# Side-chain variants of a minibinder against a Comamonas LysR family regulator

The target is a LysR family transcriptional regulator from Comamonas.

Target sequence: MDIRRLQHLVMLADKANYARAAEQLHLSQPALTRSVQAAEEEFAMKLFERGAGEVRPTAAGQFVLERARELVRQSRNLQRDVQLYRDRQMGDTACGFGPFPAQFLLPPLLQQARKAFAAVHVRAIMGNWQQLLQRLKDDEIEFFVAETRELPAGSDCTVRALPTQPGGLYVRSGHPLLQSAQTDFTLAHLHAHGLAAVRLPRTVRDALCAQLQLDHDKNLLAVECDDVNSLIQLTLHTDTVLAAIEPAVRPWLQGGQLQAVRVRQVPAMTSSYGVVWQRGRSLSPMAQWLVQQVCELAAQA

Starting binder sequence: MTPEEIKQQIKETRDYFGDLLEQALQMLEDGNIDTPEFQEVLYQIEESWFRLFYLKQALHGKGEAALKFYKQWRREN

Predicted complex (target, then binder):
């Protein structure tokens, strides 16, 4: 079976529409139809069926497509290896980090890489999981480390889960809440001072909004920002309450500049971080080393 | 190894890596991709890539971490 024909089958399955698949493949619709029919003749079975205006795989089609996706991935990976061979020094890599992984995992990772190796080029970009997934699909990065809770099941990625990290609510030393005789605060007490956080997973945001009885989630955060250092500086210089994972603020906790506030019946605010790369992709040696070090650093956190 | 020996091994390994890539591309074009032979070529491509990474680091006096990682990779694969 021609790899080009397998690519046509996969694209048709993904788009569920001949016209859209043909457009993406830069083919006429009749050319795509002929290619699919040739594949069905070769397998001696129907691979697709048409519903009311939508195309979907048959049961036999789903079986064939599972294998076809693997072969298309292997072809894509091989073509990238050829490109890297022709154009790049060994040891070049690019990776992505979500806001909190960038705060507590990326700095020691980069230090370890610079101490261990010479003549390497590591590009680390920052973004939310949606931006990082797009860059992964565009081959701009080999892997990323971010929150994975909302990663679509159909993203065709391998995810290596990292240990869960606890979240908390943090204020500056000397905050009015710390000077109160009250030691058992509600989330509403803290929310009244303004909450600041990175973009929260939908499940965490919804749980917090429900507990605060908010009609609109835009009223949850006074500040939403994916630059964790900016949020920490805001928290140090105002009465704003920071929602963060503990490892990301640990240096300021240990220095006594920030303090955790105990809050009654707060929803669990734990991380679900993972290392993410395209399924079946052969990572460069430098990228594989970085992934290993991220996992070790996260386990020590 | 001397720097000259490392440079020679880099050249030989790059040439072998290039040959493996051409072999894999030919096997892909021929449809010979569900075979143990194709999987072995893919393994040799990856192994050669790790070896080139190690050799380059060794040439710069930084081979220890790369060698440790390469040996670990080989044991696990």

All structures and outcomes here are computational predictions, and none rests on a measured affinity.

## Trial 1: Q57F

Binder Q57, in helix 2, lies against target F117 and hydrogen-bonds to the backbone of target A118. With Q57F, the design ranks lower than the starting sequence, which remains the parent. The variant cannot be placed reliably on the target, so its contacts are unknown. A phenylalanine side chain cannot form the hydrogen bond, which may account for the decline.

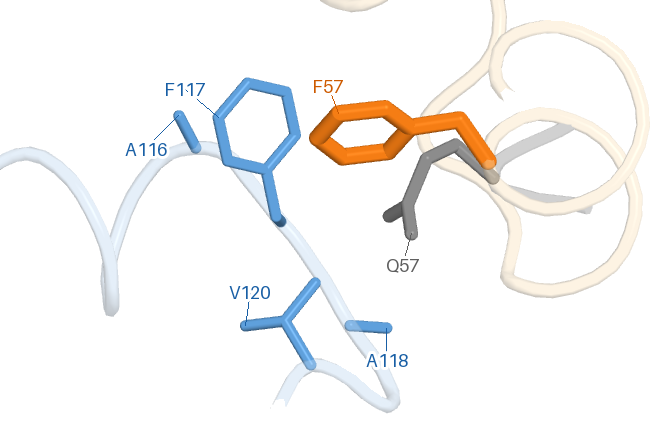
Q57F, overlaid on the parent's pose near target F117 and A118, with the old side chain gray, the new one orange and target residues blue. Throughout, dashed lines are the polar contacts of just the one model drawn; a bond that most other predictions lack is treated as absent in the text.

## Trial 2: R14W

In helix 1, binder R14 only grazes target Y85. R14W comes out far ahead in the prediction and becomes the parent. The tryptophan rests against target Y85, R88 and M90 and forms hydrogen bonds with Y85, including one involving the backbone. Its broad ring probably covers a surface that the flexible arginine leaves exposed, and removing a positive charge near target R88 may also help.

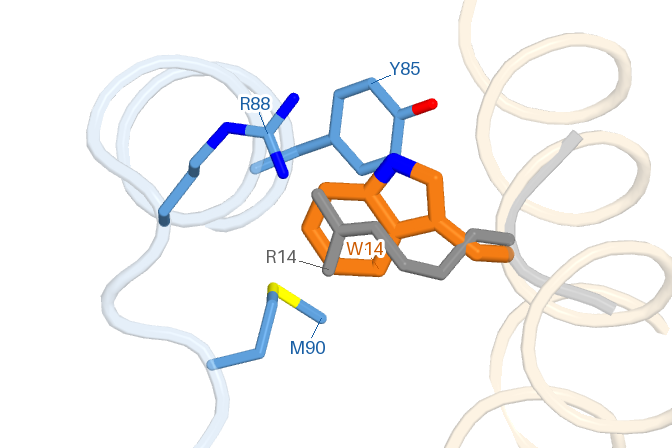
R14W with target Y85, R88 and M90.

## Trial 3: I33Y

Binder I33 sits in the loop after helix 1 and touches target L71. I33Y ranks about level with the parent and is not kept. The tyrosine retains that contact and hydrogen-bonds to the backbone of target M1, but neighboring binder D34 loses its packing against target R67 and L71. The gains and losses may cancel.

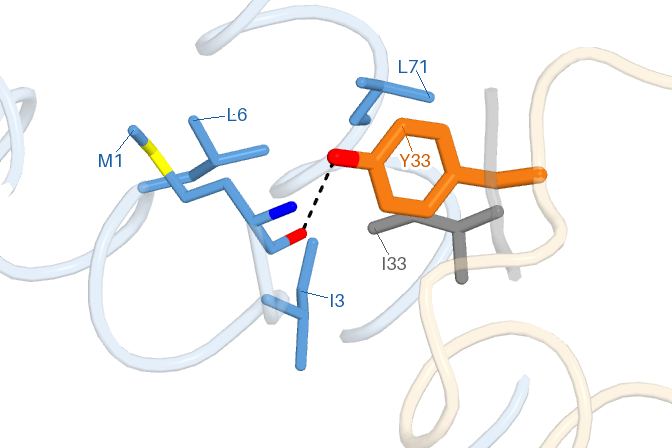
I33Y with target M1, I3, L6 and L71.

## Trial 4: E22H

Binder E22, in helix 1, has no consistent partner on the target. The E22H variant comes out behind in the prediction and is set aside. Histidine finds no lasting contact either, and binder D34 no longer touches target L71. These contacts do not clearly explain the result.

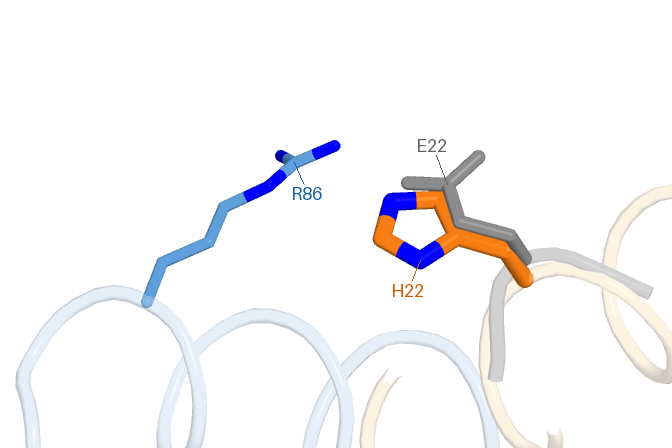
E22H with target R86.

## Trial 5: Q57Y

In the parent, binder Q57 still meets target F117 and bonds to the A118 backbone. Q57Y ranks far lower and is dropped. Tyrosine stays against F117 but lacks the hydrogen bond, and more distant contacts also go, including the backbone hydrogen bond between binder W14 and target Y85. As with phenylalanine, a ring seems a poor substitute for the slender amide, and it may shift how the binder sits.

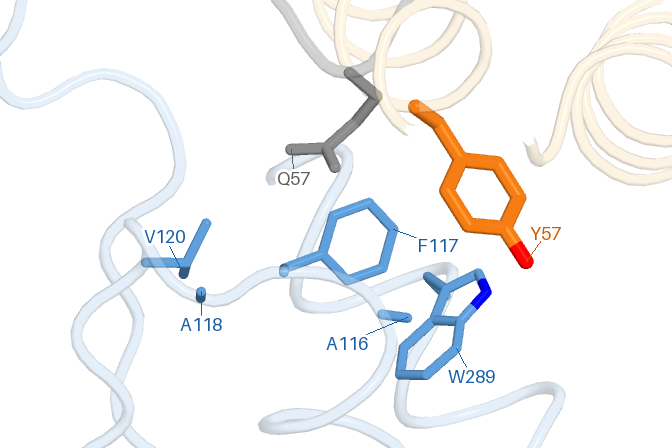
Q57Y with target F117, A118, V120 and W289.

## Trial 6: L28H

Near the end of helix 1, binder L28 contacts target I3 and S75. L28H falls far behind in the prediction, leaving the parent unchanged. Histidine keeps both partners and adds a hydrogen bond to S75, yet binder L25 loses target L78 and binder I33 loses target L71. The rigid ring may be accommodated only at the expense of the surrounding hydrophobic packing.

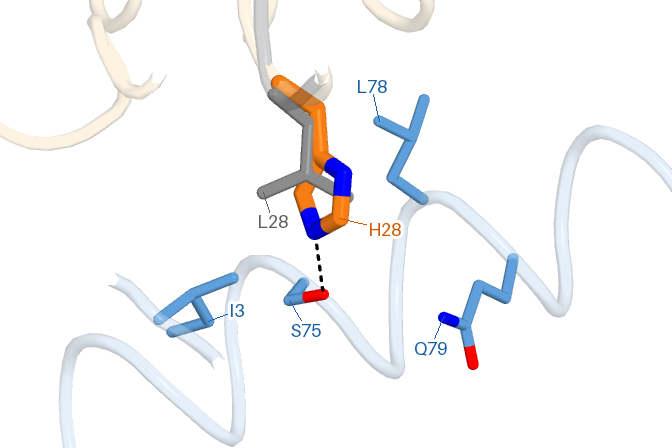
L28H with target I3, S75, L78 and Q79.

## Trial 7: F53V

Binder F53 projects from helix 2 onto a hydrophobic patch formed by target F117, P285 and M286. With F53V the design ranks far lower, and the mutation is discarded. Valine reaches only F117. It is probably too short to span the patch, and its β-branched shape is also less favorable in a helix.

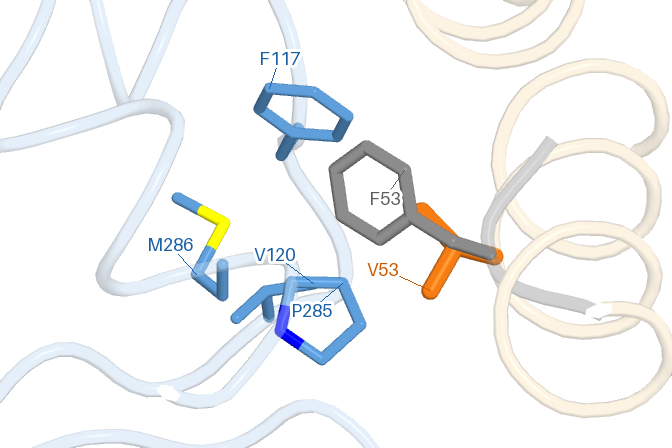
F53V with target F117, V120, P285 and M286.

## Trial 8: G18W

Binder G18, in helix 1, makes only glancing contact with target Y85. G18W comes out far behind the parent and is not retained. The new tryptophan reaches target R86, while binder W14, a helical turn away, loses its hydrogen bonds to Y85. Bulk at position 18 likely intrudes on the space that lets Y85 settle against the helix.

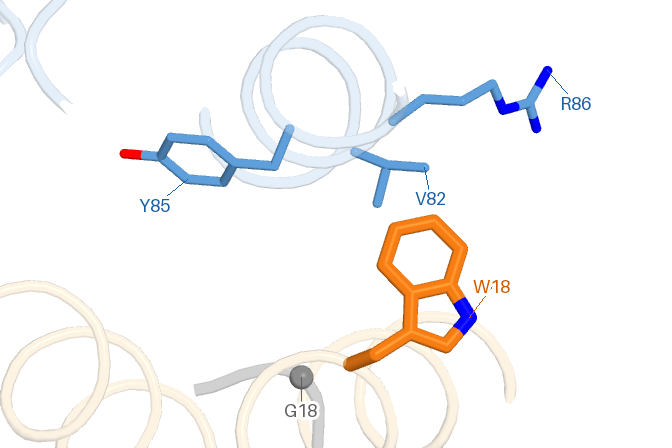
G18W with target V82, Y85 and R86.

## Trial 9: F53M

F53M replaces the binder ring that contacts target F117, P285 and M286 with a flexible hydrophobic chain. The prediction ranks it far lower, so phenylalanine stays. Methionine touches the same target residues, although the backbone hydrogen bond between binder W14 and target Y85 disappears. The local contacts alone do not explain so large a drop. Taken with F53V, it suggests that the patch favors a broad, rigid aromatic face.

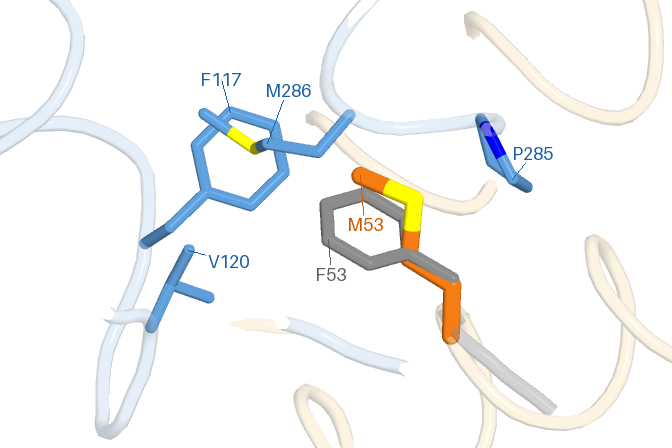
F53M with target F117, V120, P285 and M286.

## Trial 10: L28Q/F69L

Binder L28 touches target I3 and S75, while binder F69, in helix 3, lies along target Q288, W289 and Q292. Together, L28Q/F69L ranks higher and becomes the parent, with R14W retained. Q28 keeps the I3 contact and hydrogen-bonds to S75, and L69 settles against target P285 and W289. Binder F53 gains target V120, whereas binder E46 loses its hydrogen bond to target Q288.

Flexible glutamine may reach S75 without the disruption seen with histidine, and the smaller leucine may allow a closer fit. Neither mutation is tested alone, so the gain belongs to the pair.

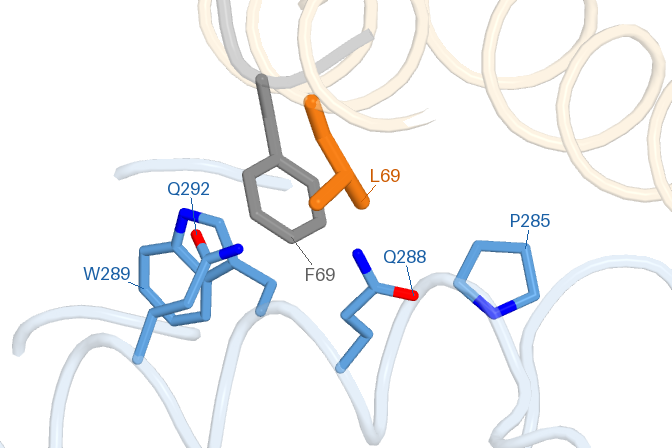
F69L with target P285, Q288, W289 and Q292.

## Trial 11: Q57Y

Q57Y now enters the new parent, where binder Q57 again contacts target F117 and bonds to the A118 backbone. The variant comes out far behind and is dropped. This time tyrosine touches target F117, A119 and V120 and hydrogen-bonds to the V120 backbone. However, binder F53 loses V120, binder H60 loses A118, and binder K62 loses its bond to the backbone of target K115. The ring appears to make its own contacts by displacing those of its neighbors.

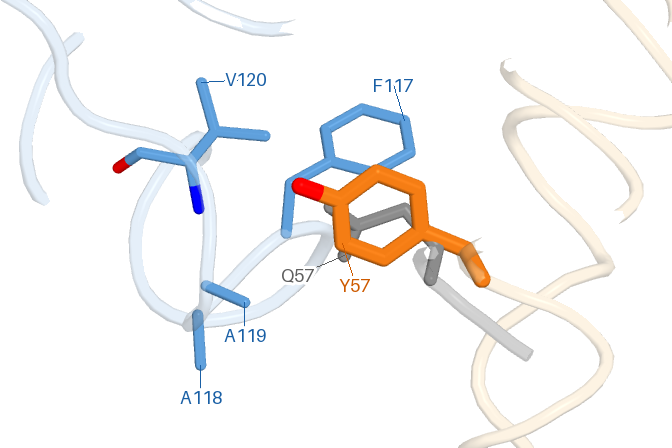
Q57Y with target F117, A118, A119 and V120.

## Trial 12: A66M

Binder A66, in helix 3, just brushes target F117. A66M ranks lower, and alanine is kept. Methionine extends to target F117 and P285, but binder L69 loses its own contact with P285. Although other contacts form elsewhere, the longer side chain may crowd a patch that is already occupied.

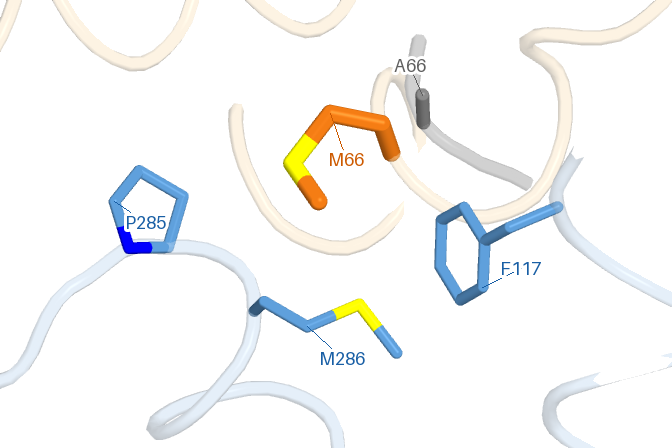
A66M with target F117, P285 and M286.

## Trial 13: W49K

Binder W49, in helix 2, lies across target R80, L84, S284 and P285. W49K comes out ahead in the prediction and is carried forward. Lysine runs alongside target D81 and M90 and forms a salt bridge with D81, while binder F17 picks up target L84. Pairing with the acidic side chain probably outweighs the lost aromatic surface, and lysine's hydrocarbon stem still offers some packing. The new arrangement also leaves binder E46 close to the like charge of D81.

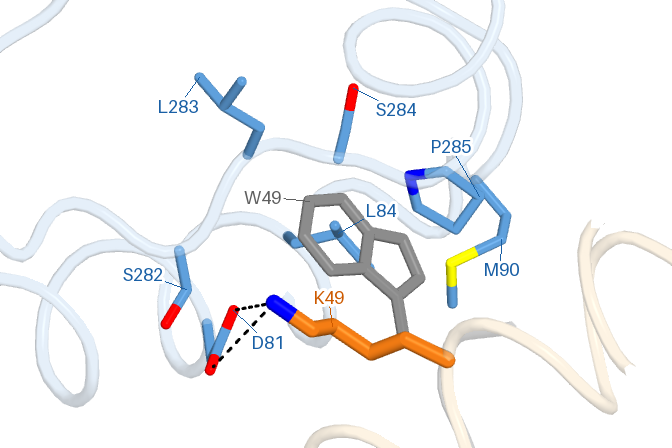
W49K with target D81, L84, M90, S284 and P285.

## Trial 14: E46Q

Binder E46, in helix 2, sits near negatively charged target D81 and hydrogen-bonds to target S282. E46Q leaves the ranking essentially unchanged and is not adopted. Neutral glutamine hydrogen-bonds to D81 instead and remains in contact with S282. The exchange may be roughly even, perhaps because binder K49 already tempers the repulsion between the acids.

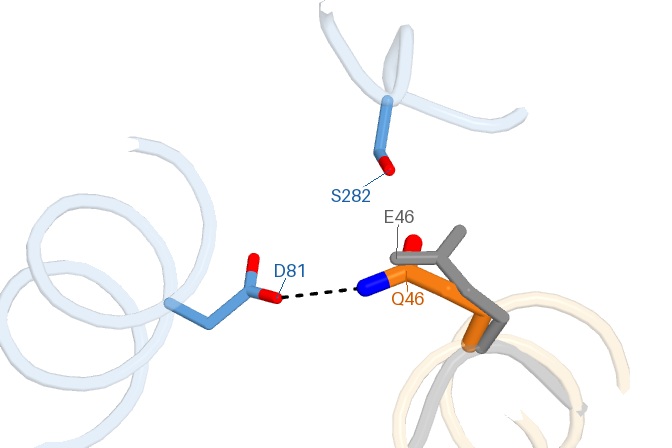
E46Q with target D81 and S282.

## Trial 15: L25R/F53W

Binder L25, in helix 1, meets target L78 and V82, and binder F53 now contacts target G91, F117, P285 and M286. L25R/F53W comes out about even with the parent, which is retained. R25 scarcely reaches L78, while W53 keeps the phenylalanine's partners and adds target M90 and V120. A gain at position 53 could be offsetting a loss at 25, but both mutations could also be nearly neutral.

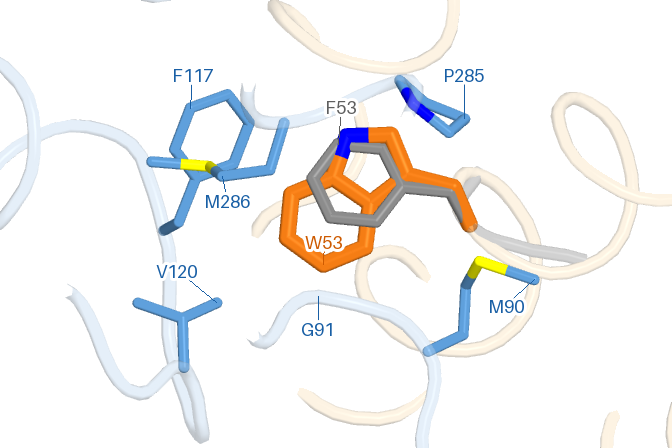
F53W with target M90, G91, F117, V120, P285 and M286.

## Trial 16: E29D

Binder E29, late in helix 1, makes no persistent contact with the target. Shortening it through E29D gives much the same ranking, and the parent stands. Aspartate likewise has no stable partner, so preserving the charge at this position probably changes little.

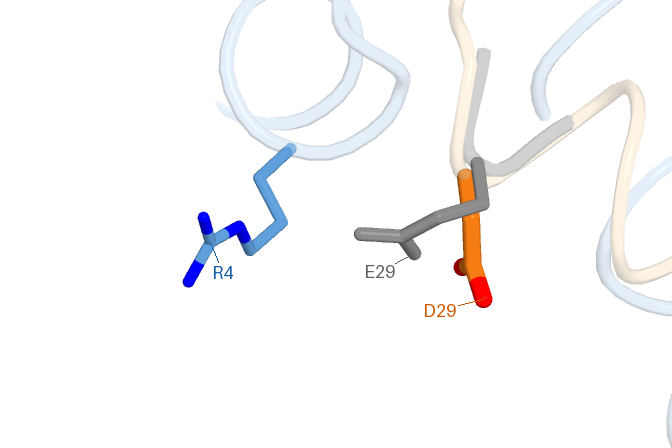
E29D with target R4.

## The top-ranked design and what the target favors

The best design carries R14W/L28Q/W49K/F69L. It ranks far higher than the starting sequence, and its interface is predicted with confidence.

Final binder sequence: MTPEEIKQQIKETWDYFGDLLEQALQMQEDGNIDTPEFQEVLYQIEESKFRLFYLKQALHGKGEAALKLYKQWRREN

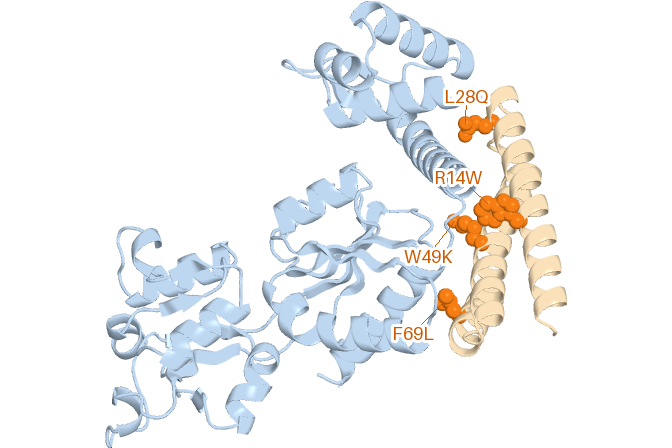
The final complex, with the target pale blue, the binder pale orange and the side chains that differ from the start shown as orange spheres.

Along binder helix 1, the predictions favor tryptophan at position 14, against target Y85, R88 and M90, with glycine leaving room at 18. Binder F17, L21, A24 and L25 continue this hydrophobic face along the target helix from L78 to Y85, although none is varied alone. Glutamine at binder position 28, bonded to target S75, is favored in combination with leucine at 69, against target P285 and W289.

Along helix 2, the predictions favor lysine at 49 to pair with target D81, an aromatic ring at 53 to cover target F117, P285 and M286, and glutamine at 57 to bond with the backbone of target A118.

They disfavor aromatic rings at binder position 57, valine or methionine at 53, histidine at 22 or 28, and added bulk at 18 or 66. The mutations tried at 29, 33 and 46 make little difference. Overall, the predictions favor side chains that suit the local chemistry while leaving room for their neighbors' contacts.